# Editing a nanobody against an archaeal PRC-barrel protein

An isoleucine held between two prolines marked one loop of the binding site on this target, a PRC-barrel domain-containing protein from Candidatus Bathyarchaeota archaeon. Every structure and binding outcome here was computed, and none was measured.

Target: MLEKHLGERISVILDPSYGFEGKLTAVTRDPPGIWLSDAKATVLRSTIAQPIPQVVSREERSEIFINLNSVQRIEILHK

Starting nanobody: QVQLQESGGGLVQAGGSLRLSCVASGRFLINYAMVWFRQAPGKERKFVAAIYFDSISYAESVKGRFTISRDNAKNTVHLQMNSLKPEDTAVYYCHSRNFFRDLDYWGKGTQVTVSS

A model of the two together, with the target as the first chain:
């Protein structure tokens, strides 16, 4: 499934406060995971008083490996 | 391109109920915060309710009377409005936001009028 989107940009949500957007460059099976290049990491913050989050940071990552067991949602970014 | 379409507005007597729906087209908004705003004539647009993953928030003026919910399979968010008051009269807007992609979308709004 994901292999059909090699070279495309994807959005990967690890949890409601943490995620990545980047170019899918590899899919692995042991461990099951993905490599992203030219990626941006986004960190959000929420509190009990304000459960809808605010962006704390967006940081560049040249390459990052993400274990698929840590992923809640993936979106293929089509233009 | 994402389009948001509100429905369910109308005229209702005070104490009545309405159920608003907002349907998204173009892509699934499962990762987006979905927010209801309202705007009375001559006033600023004001927050009503929001849902993001498992987190829900309400404006103090609607707590206990309004309930937000979402149906991810149908790409729809609902606002159940009970015990309506004349001060709830406004155009209600659906708003969606993806915090990871810094994208947001607005619907065109649906009129809610509550008569005394």
């Amino acid at each position: 499934m994901l292999e059909k989107h090699l070279g495309e940009r994807i959005s990967v949500i690890l949890d409601p406060s943490y995620g990545f957007e980047g170019k899918l460059t590899a899919v692995t099976r042991d461990p099951p995971g993905i490599w992203l290049s030219d990626a941006k990491a986004t960190v959000l913050r929420s509190t009990i008083a304000q459960p809808i989050p605010q962006v704390v940071s967006r940081e560049e990552r040249s390459e990052i490996f993400i274990n698929l067991n840590s992923v809640q949602r993936i979106e293929i970014l089509h233009k | 391109q994402v389009q948001l379409q509100e429905s369910g507005g109308g005229l209702v007597q005070a104490g009545g109920s309405l159920r608003l729906s907002c349907v998204a087209s173009g892509r699934f908004l499962i990762n987006y915060a979905m927010v209801w705003f309202r705007q009375a004539p001559g006033k600023e647009r004001k927050f009503v309710a929001a849902i993001y993953f498992d987190s829900i928030s309400y404006a103090e003026s609607v707590k206990g009377r309004f309930t937000i919910s979402r149906d991810n399979a149908k790409n729809t968010v609902h606002l159940q409005m009970n015990s309506l008051k004349p001060e709830d009269t406004a155009v209600y807007y659906c708003h969606s936001r993806n915090f990871f992609r810094d994208l947001d979308y607005w619907g065109k709004g649906t009129q809610v009028t509550v008569s005394s």

Numbering runs sequentially along each chain. Every edit was in the nanobody, and each variant was compared with the parent sequence, the best design up to that point.

## I30D+F100S

Per the model, I30D+F100S probably impaired recognition severely. In the parent sequence, CDR3's Phe100 covered target Ile13, Ser17, Tyr18, Gly19, Thr42 and Leu44, while the backbone of Ile30 in CDR1 hydrogen-bonded to target Arg73. The variant could not be placed reliably, so its contacts were unknown.

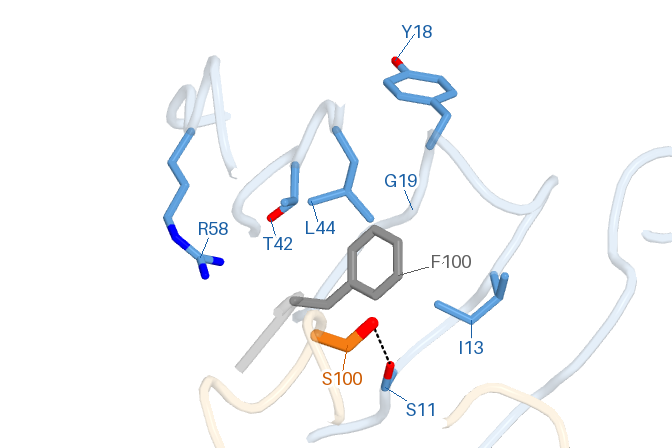
F100S near target Ile13, Gly19 and Leu44, with the old side chain gray, the new one orange and target residues blue. Dashes in these pictures mark polar contacts in a single prediction; only those that persist from model to model count as bonds in the text.

## I56W+F100N

For I56W+F100N, the predicted outcome was a large loss of affinity, with no dependable pose. Ile56 in CDR2 had only grazed target Pro51, so suspicion fell on exchanging the broad Phe100 ring for a small polar amide.

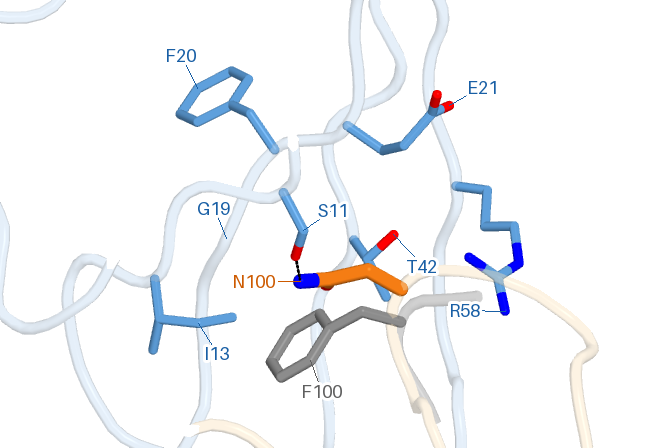
F100N near target Ile13, Gly19 and Thr42.

## I56L+F100R

Consider I56L+F100R, which was predicted to bind far worse and left the pose uncertain. Leucine was a conservative edit at the margin. Arginine, the likelier cause, brought charge to a position facing considerable nonpolar surface.

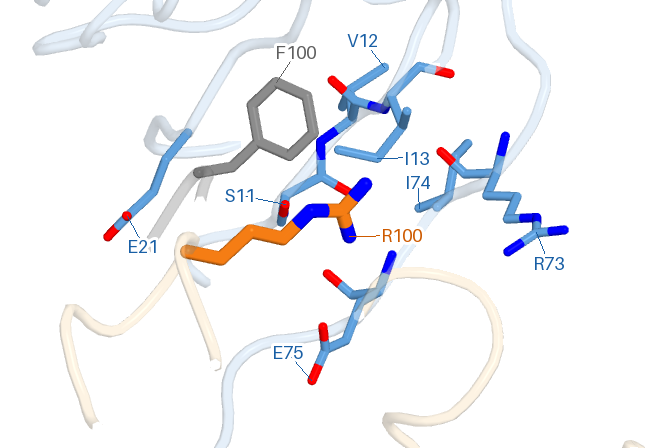
F100R laid onto the earlier design's pose, near target Ile13, Glu21 and Glu75.

## I30V+N31T

With I30V+N31T, the modelled association seemed to hold, and the parent sequence stayed. Both CDR1 positions lost their hydrogen bonds to target Arg73 but lay against it, and Thr31 still met target Ile13. Those bonds appeared dispensable here.

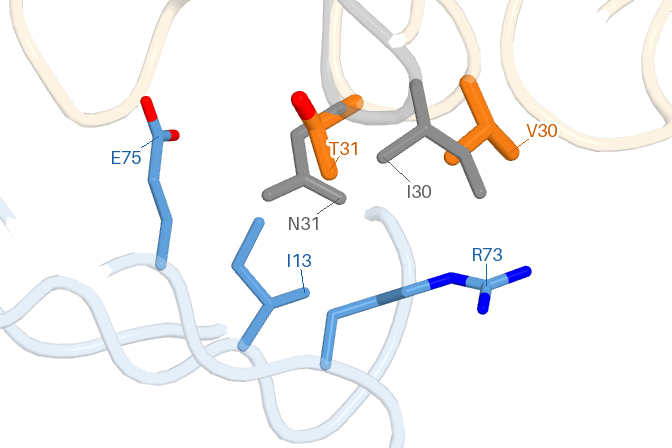
I30V+N31T near target Ile13, Arg73 and Glu75.

## F100T+D102E

Against the parent sequence, F100T+D102E was predicted to be much weaker, and its placement was unresolved. Asp102 had merely brushed target Arg58, and glutamate preserved its charge. Threonine's inability to cover the ring's footprint seemed the larger problem.

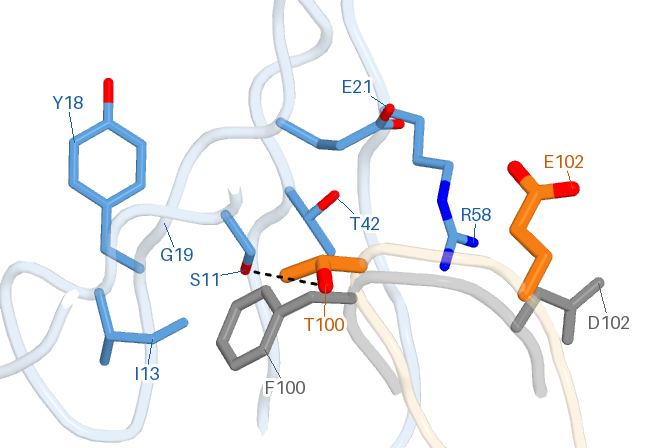
F100T+D102E near target Ile13, Thr42 and Arg58.

## F100K+R101S

The affinity forecast for F100K+R101S was a steep decline, with no trustworthy pose. The edits removed both the ring and the Arg101 side chain that had rested on target Leu77. Flexible, charged lysine was presumably a poor substitute for a flat aromatic face.

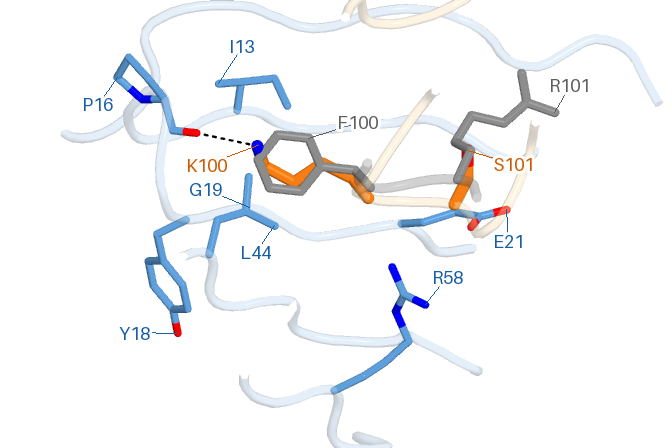
F100K+R101S near target Ile13, Gly19 and Leu44.

## F53L+I56L

Per the model, F53L+I56L probably impaired recognition, and the pose became doubtful although Phe100 remained. Phe53 in CDR2 had contacted target Pro16 and Arg73. Aromatic rings suit both proline and arginine, so hydrophobicity alone may have been insufficient.

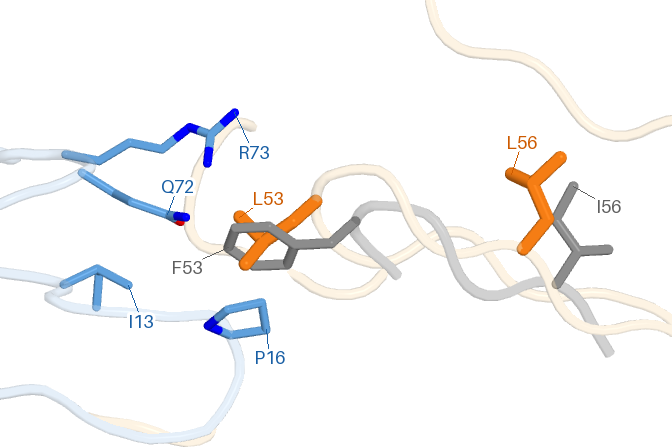
F53L+I56L near target Pro16, Gln72 and Arg73.

## F99L+F100S

For F99L+F100S, the predicted outcome was a large loss of affinity. Phe99 had nestled against target Leu44, Ile52 and Pro53. Removing both CDR3 rings plausibly stripped out the interface's core, though no reliable pose showed how.

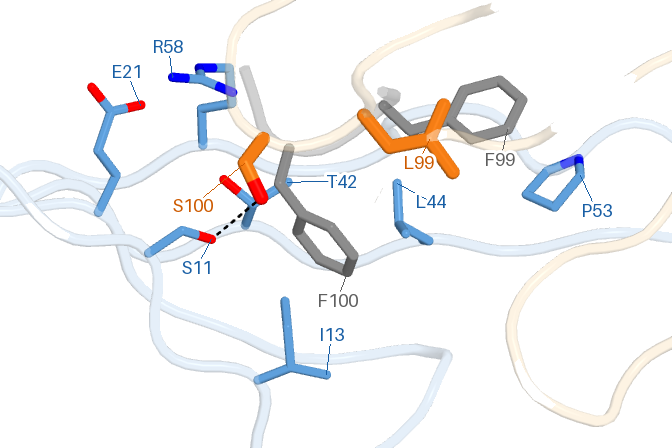
F99L+F100S near target Ile13, Leu44 and Pro53.

## F53M+F100R

Consider F53M+F100R, which worsened predicted binding. Flexible chains replaced the rings facing target Pro16 and Gly19. The pose was uncertain, leaving it unexplained why the decline was milder than with I56L+F100R.

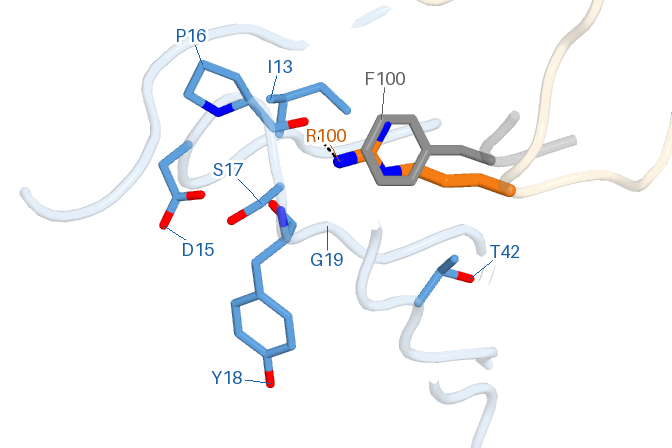
F100R near target Ile13, Pro16 and Gly19.

## I30F

With I30F, the modelled association seemed unchanged, and the edit was not kept. Side-chain contact with target Arg73 replaced the backbone hydrogen bond. Like valine earlier, phenylalanine suggested that this position tolerated nonpolar residues of different sizes.

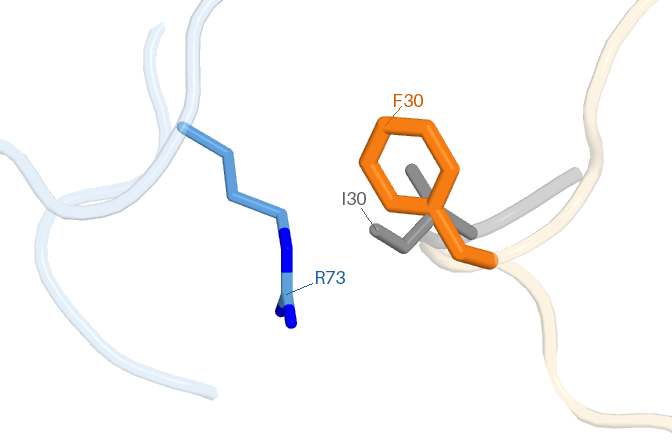
I30F beside target Arg73.

## A33L

Against the parent sequence, A33L was predicted to be stronger, and it was carried forward. Ala33 in CDR1 had made no steady contact, whereas leucine reached target Ile52, the isoleucine between the prolines. Binder Ser57 also met Ile52, and binder Tyr52 met target Leu44.

This added packing apparently outweighed the loss of Phe100's backbone hydrogen bond to target Arg58 and the approach of binder Arg97 to that same positive residue.

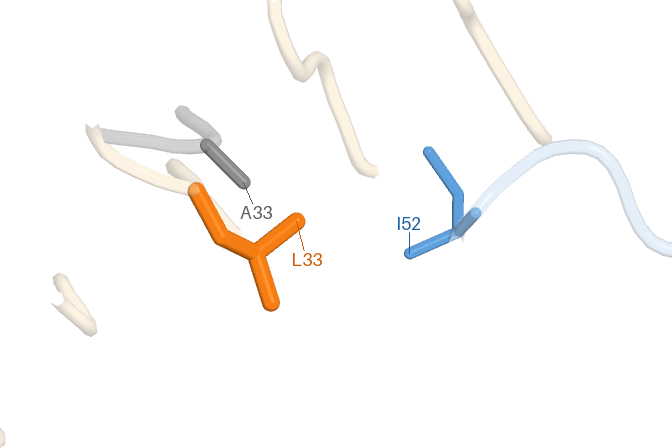
A33L beside target Ile52.

## Y32S+F99Y

The affinity forecast for Y32S+F99Y was an improvement, making this the new parent sequence. Tyr99 kept the ring's contacts with target Leu44, Pro53 and Val55 and its backbone bond to Arg58, while adding a hydrogen bond to the Pro53 backbone. Ser32 gave up a hydrogen bond to target Glu75, and framework Phe47 reached target Ile52. The new hydroxyl at 99 was a plausible contributor, though neither edit was tested alone.

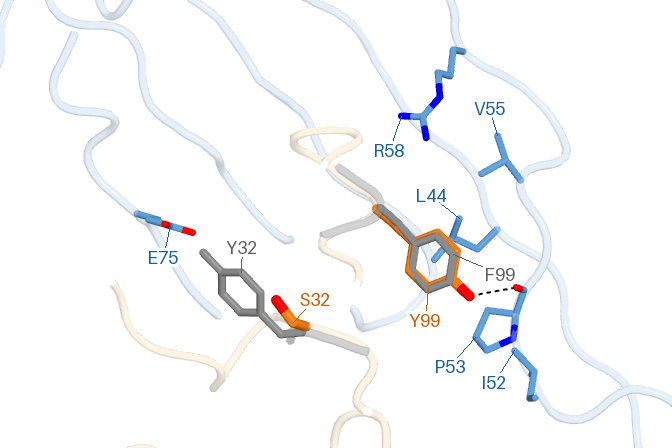
Y32S+F99Y near target Leu44, Pro53 and Glu75.

## F53W+F100W

Per the model, F53W+F100W probably enhanced recognition, and both edits were retained. Trp53 kept contact with target Ile13 and Pro16 and extended to Asp15, Gln72 and Arg73. Trp100 added target Pro16 and Leu44 to the patch its predecessor then covered. Binder Arg101 also gained hydrogen bonds to target Ser11 and the Glu75 backbone.

Larger rings seemed to suit this surface, where Gly19's lack of a side chain leaves room, but the credit belonged to the pair.

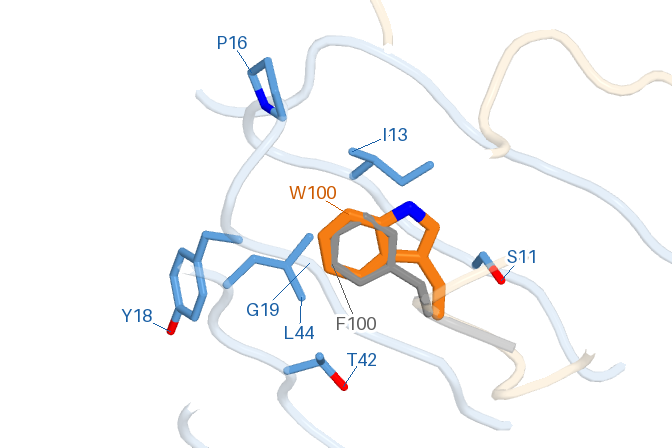
F100W near target Ile13, Pro16, Gly19 and Leu44.

## F28S+R101I

For F28S+R101I, the predicted outcome was a gain of affinity, and the variant became the parent sequence. Position 28 had no steady target contact before or after. Ile101 kept contact with target Leu77 but surrendered arginine's hydrogen bonds and its salt bridge to target Glu75, and binder Asn98 lost its bond to Glu75 too. The contacts did not explain the gain, although exposed polar pairs often contribute little because water competes for them.

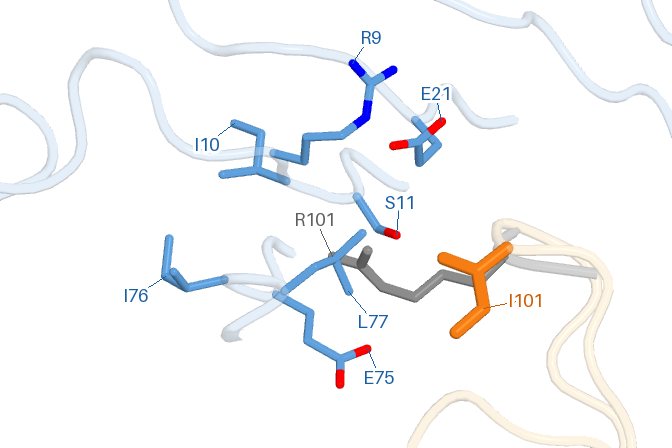
R101I near target Ser11, Glu75 and Leu77.

## W53S+I101T

Consider W53S+I101T, which worsened predicted binding. Of the tryptophan's partners, Ser53 kept only target Pro16, while Thr101 still met target Leu77. Binder Ile30 also lost its backbone bond to target Arg73. The shrunken footprint at 53 was the likelier cause, consistent with the leucine and methionine variants.

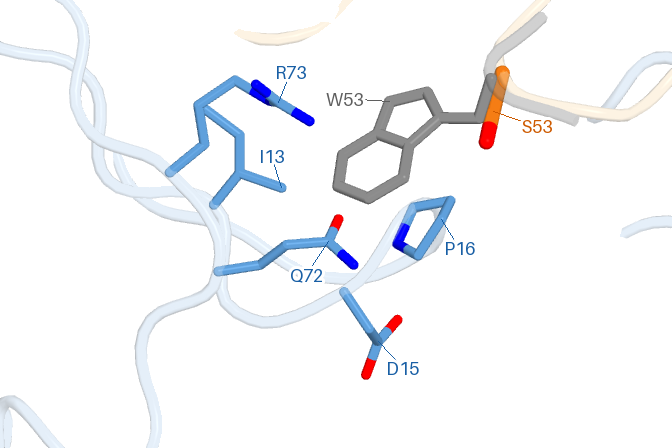
W53S near target Ile13, Pro16 and Arg73.

## N31Q+L33Y

With N31Q+L33Y, the modelled association seemed to deteriorate sharply. Gln31 traded a hydrogen bond to target Arg73 for one to Ser11. Tyr33 reached target Pro53 as well as Ile52, but binder Ala50 lost Ile52 and binder Asp102 lost target Arg58. Tyrosine may have crowded the loop, though the contacts did not account for so large a drop.

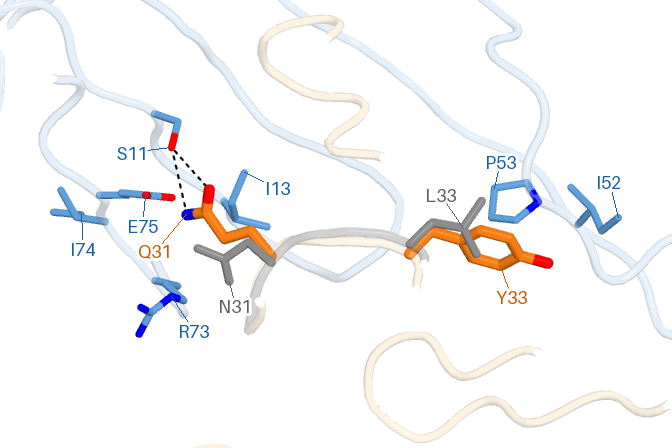
N31Q+L33Y near target Ser11, Ile52, Pro53 and Arg73.

## N31G+I101V

Against the parent sequence, N31G+I101V was predicted to be weaker. Gly31 lost the bond to target Arg73 and scarcely reached Ile13, while Val101 touched target Glu21 and Leu77. Since threonine had been tolerated at 31 without that bond, lost packing or added flexibility seemed a likelier explanation.

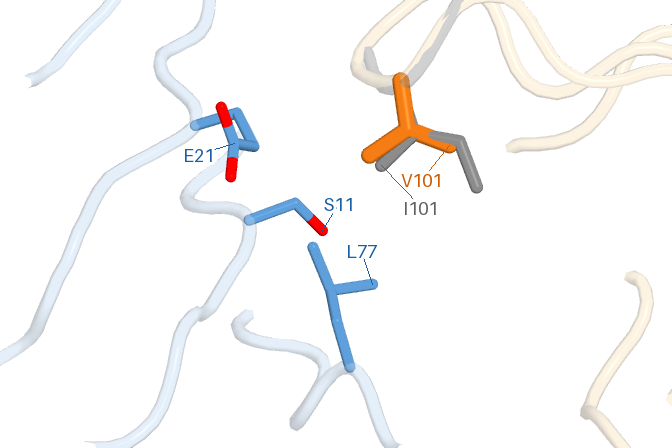
I101V near target Ser11, Glu21 and Leu77.

## N31L+Y99L

The affinity forecast for N31L+Y99L was a decline. Leu31 lay against target Ile13, Arg73 and Glu75 without hydrogen bonding. Leu99 retained target Leu44, Pro53 and Val55 but lost the bond to the Pro53 backbone. Losing tyrosine's ring and hydroxyl may have mattered, as may placing leucine beside charged residues.

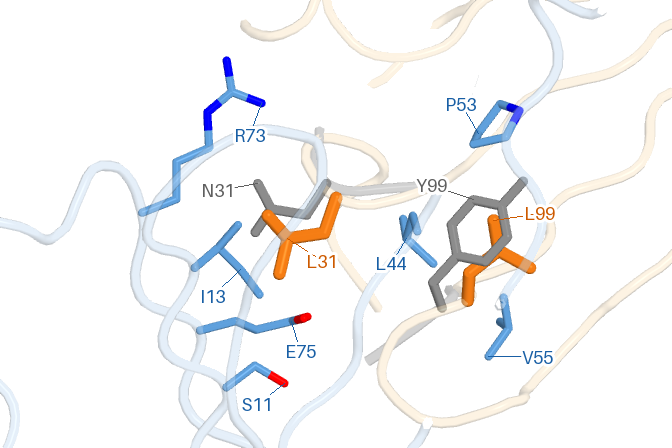
N31L+Y99L near target Leu44, Pro53, Arg73 and Glu75.

## What this target wants from a binder

The best design carried F28S+Y32S+A33L+F53W+F99Y+F100W+R101I. It was predicted to bind far better than the starting nanobody, with a confidently modelled interface.

Final nanobody: QVQLQESGGGLVQAGGSLRLSCVASGRSLINSLMVWFRQAPGKERKFVAAIYWDSISYAESVKGRFTISRDNAKNTVHLQMNSLKPEDTAVYYCHSRNYWIDLDYWGKGTQVTVSS

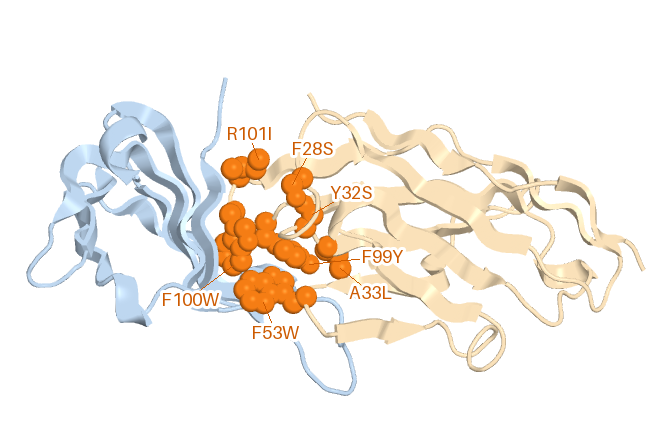
The final complex, with the target pale blue, the binder pale orange and side chains differing from the start as orange spheres.

The predictions favored an interface carried by aromatic side chains: Trp100 over target Ile13, Gly19 and Leu44, Trp53 against target Pro16 and Arg73, and Tyr99 packing and hydrogen bonding at target Pro53. They also favored leucine at 33 against target Ile52, the only gain traced to a single edit.

Around this core, the favored design kept Asn31 bonded to target Arg73, Ile101 against target Leu77, and salt bridges from Arg27 to target Glu75 and Asp102 to target Arg58. Position 30 tolerated several nonpolar residues.

The predictions argued most consistently against small polar or charged residues at 100. They also disfavored nonaromatic residues at 53, leucine at 99, tyrosine at 33, and glycine or longer side chains at 31, although each of these warnings came from paired edits.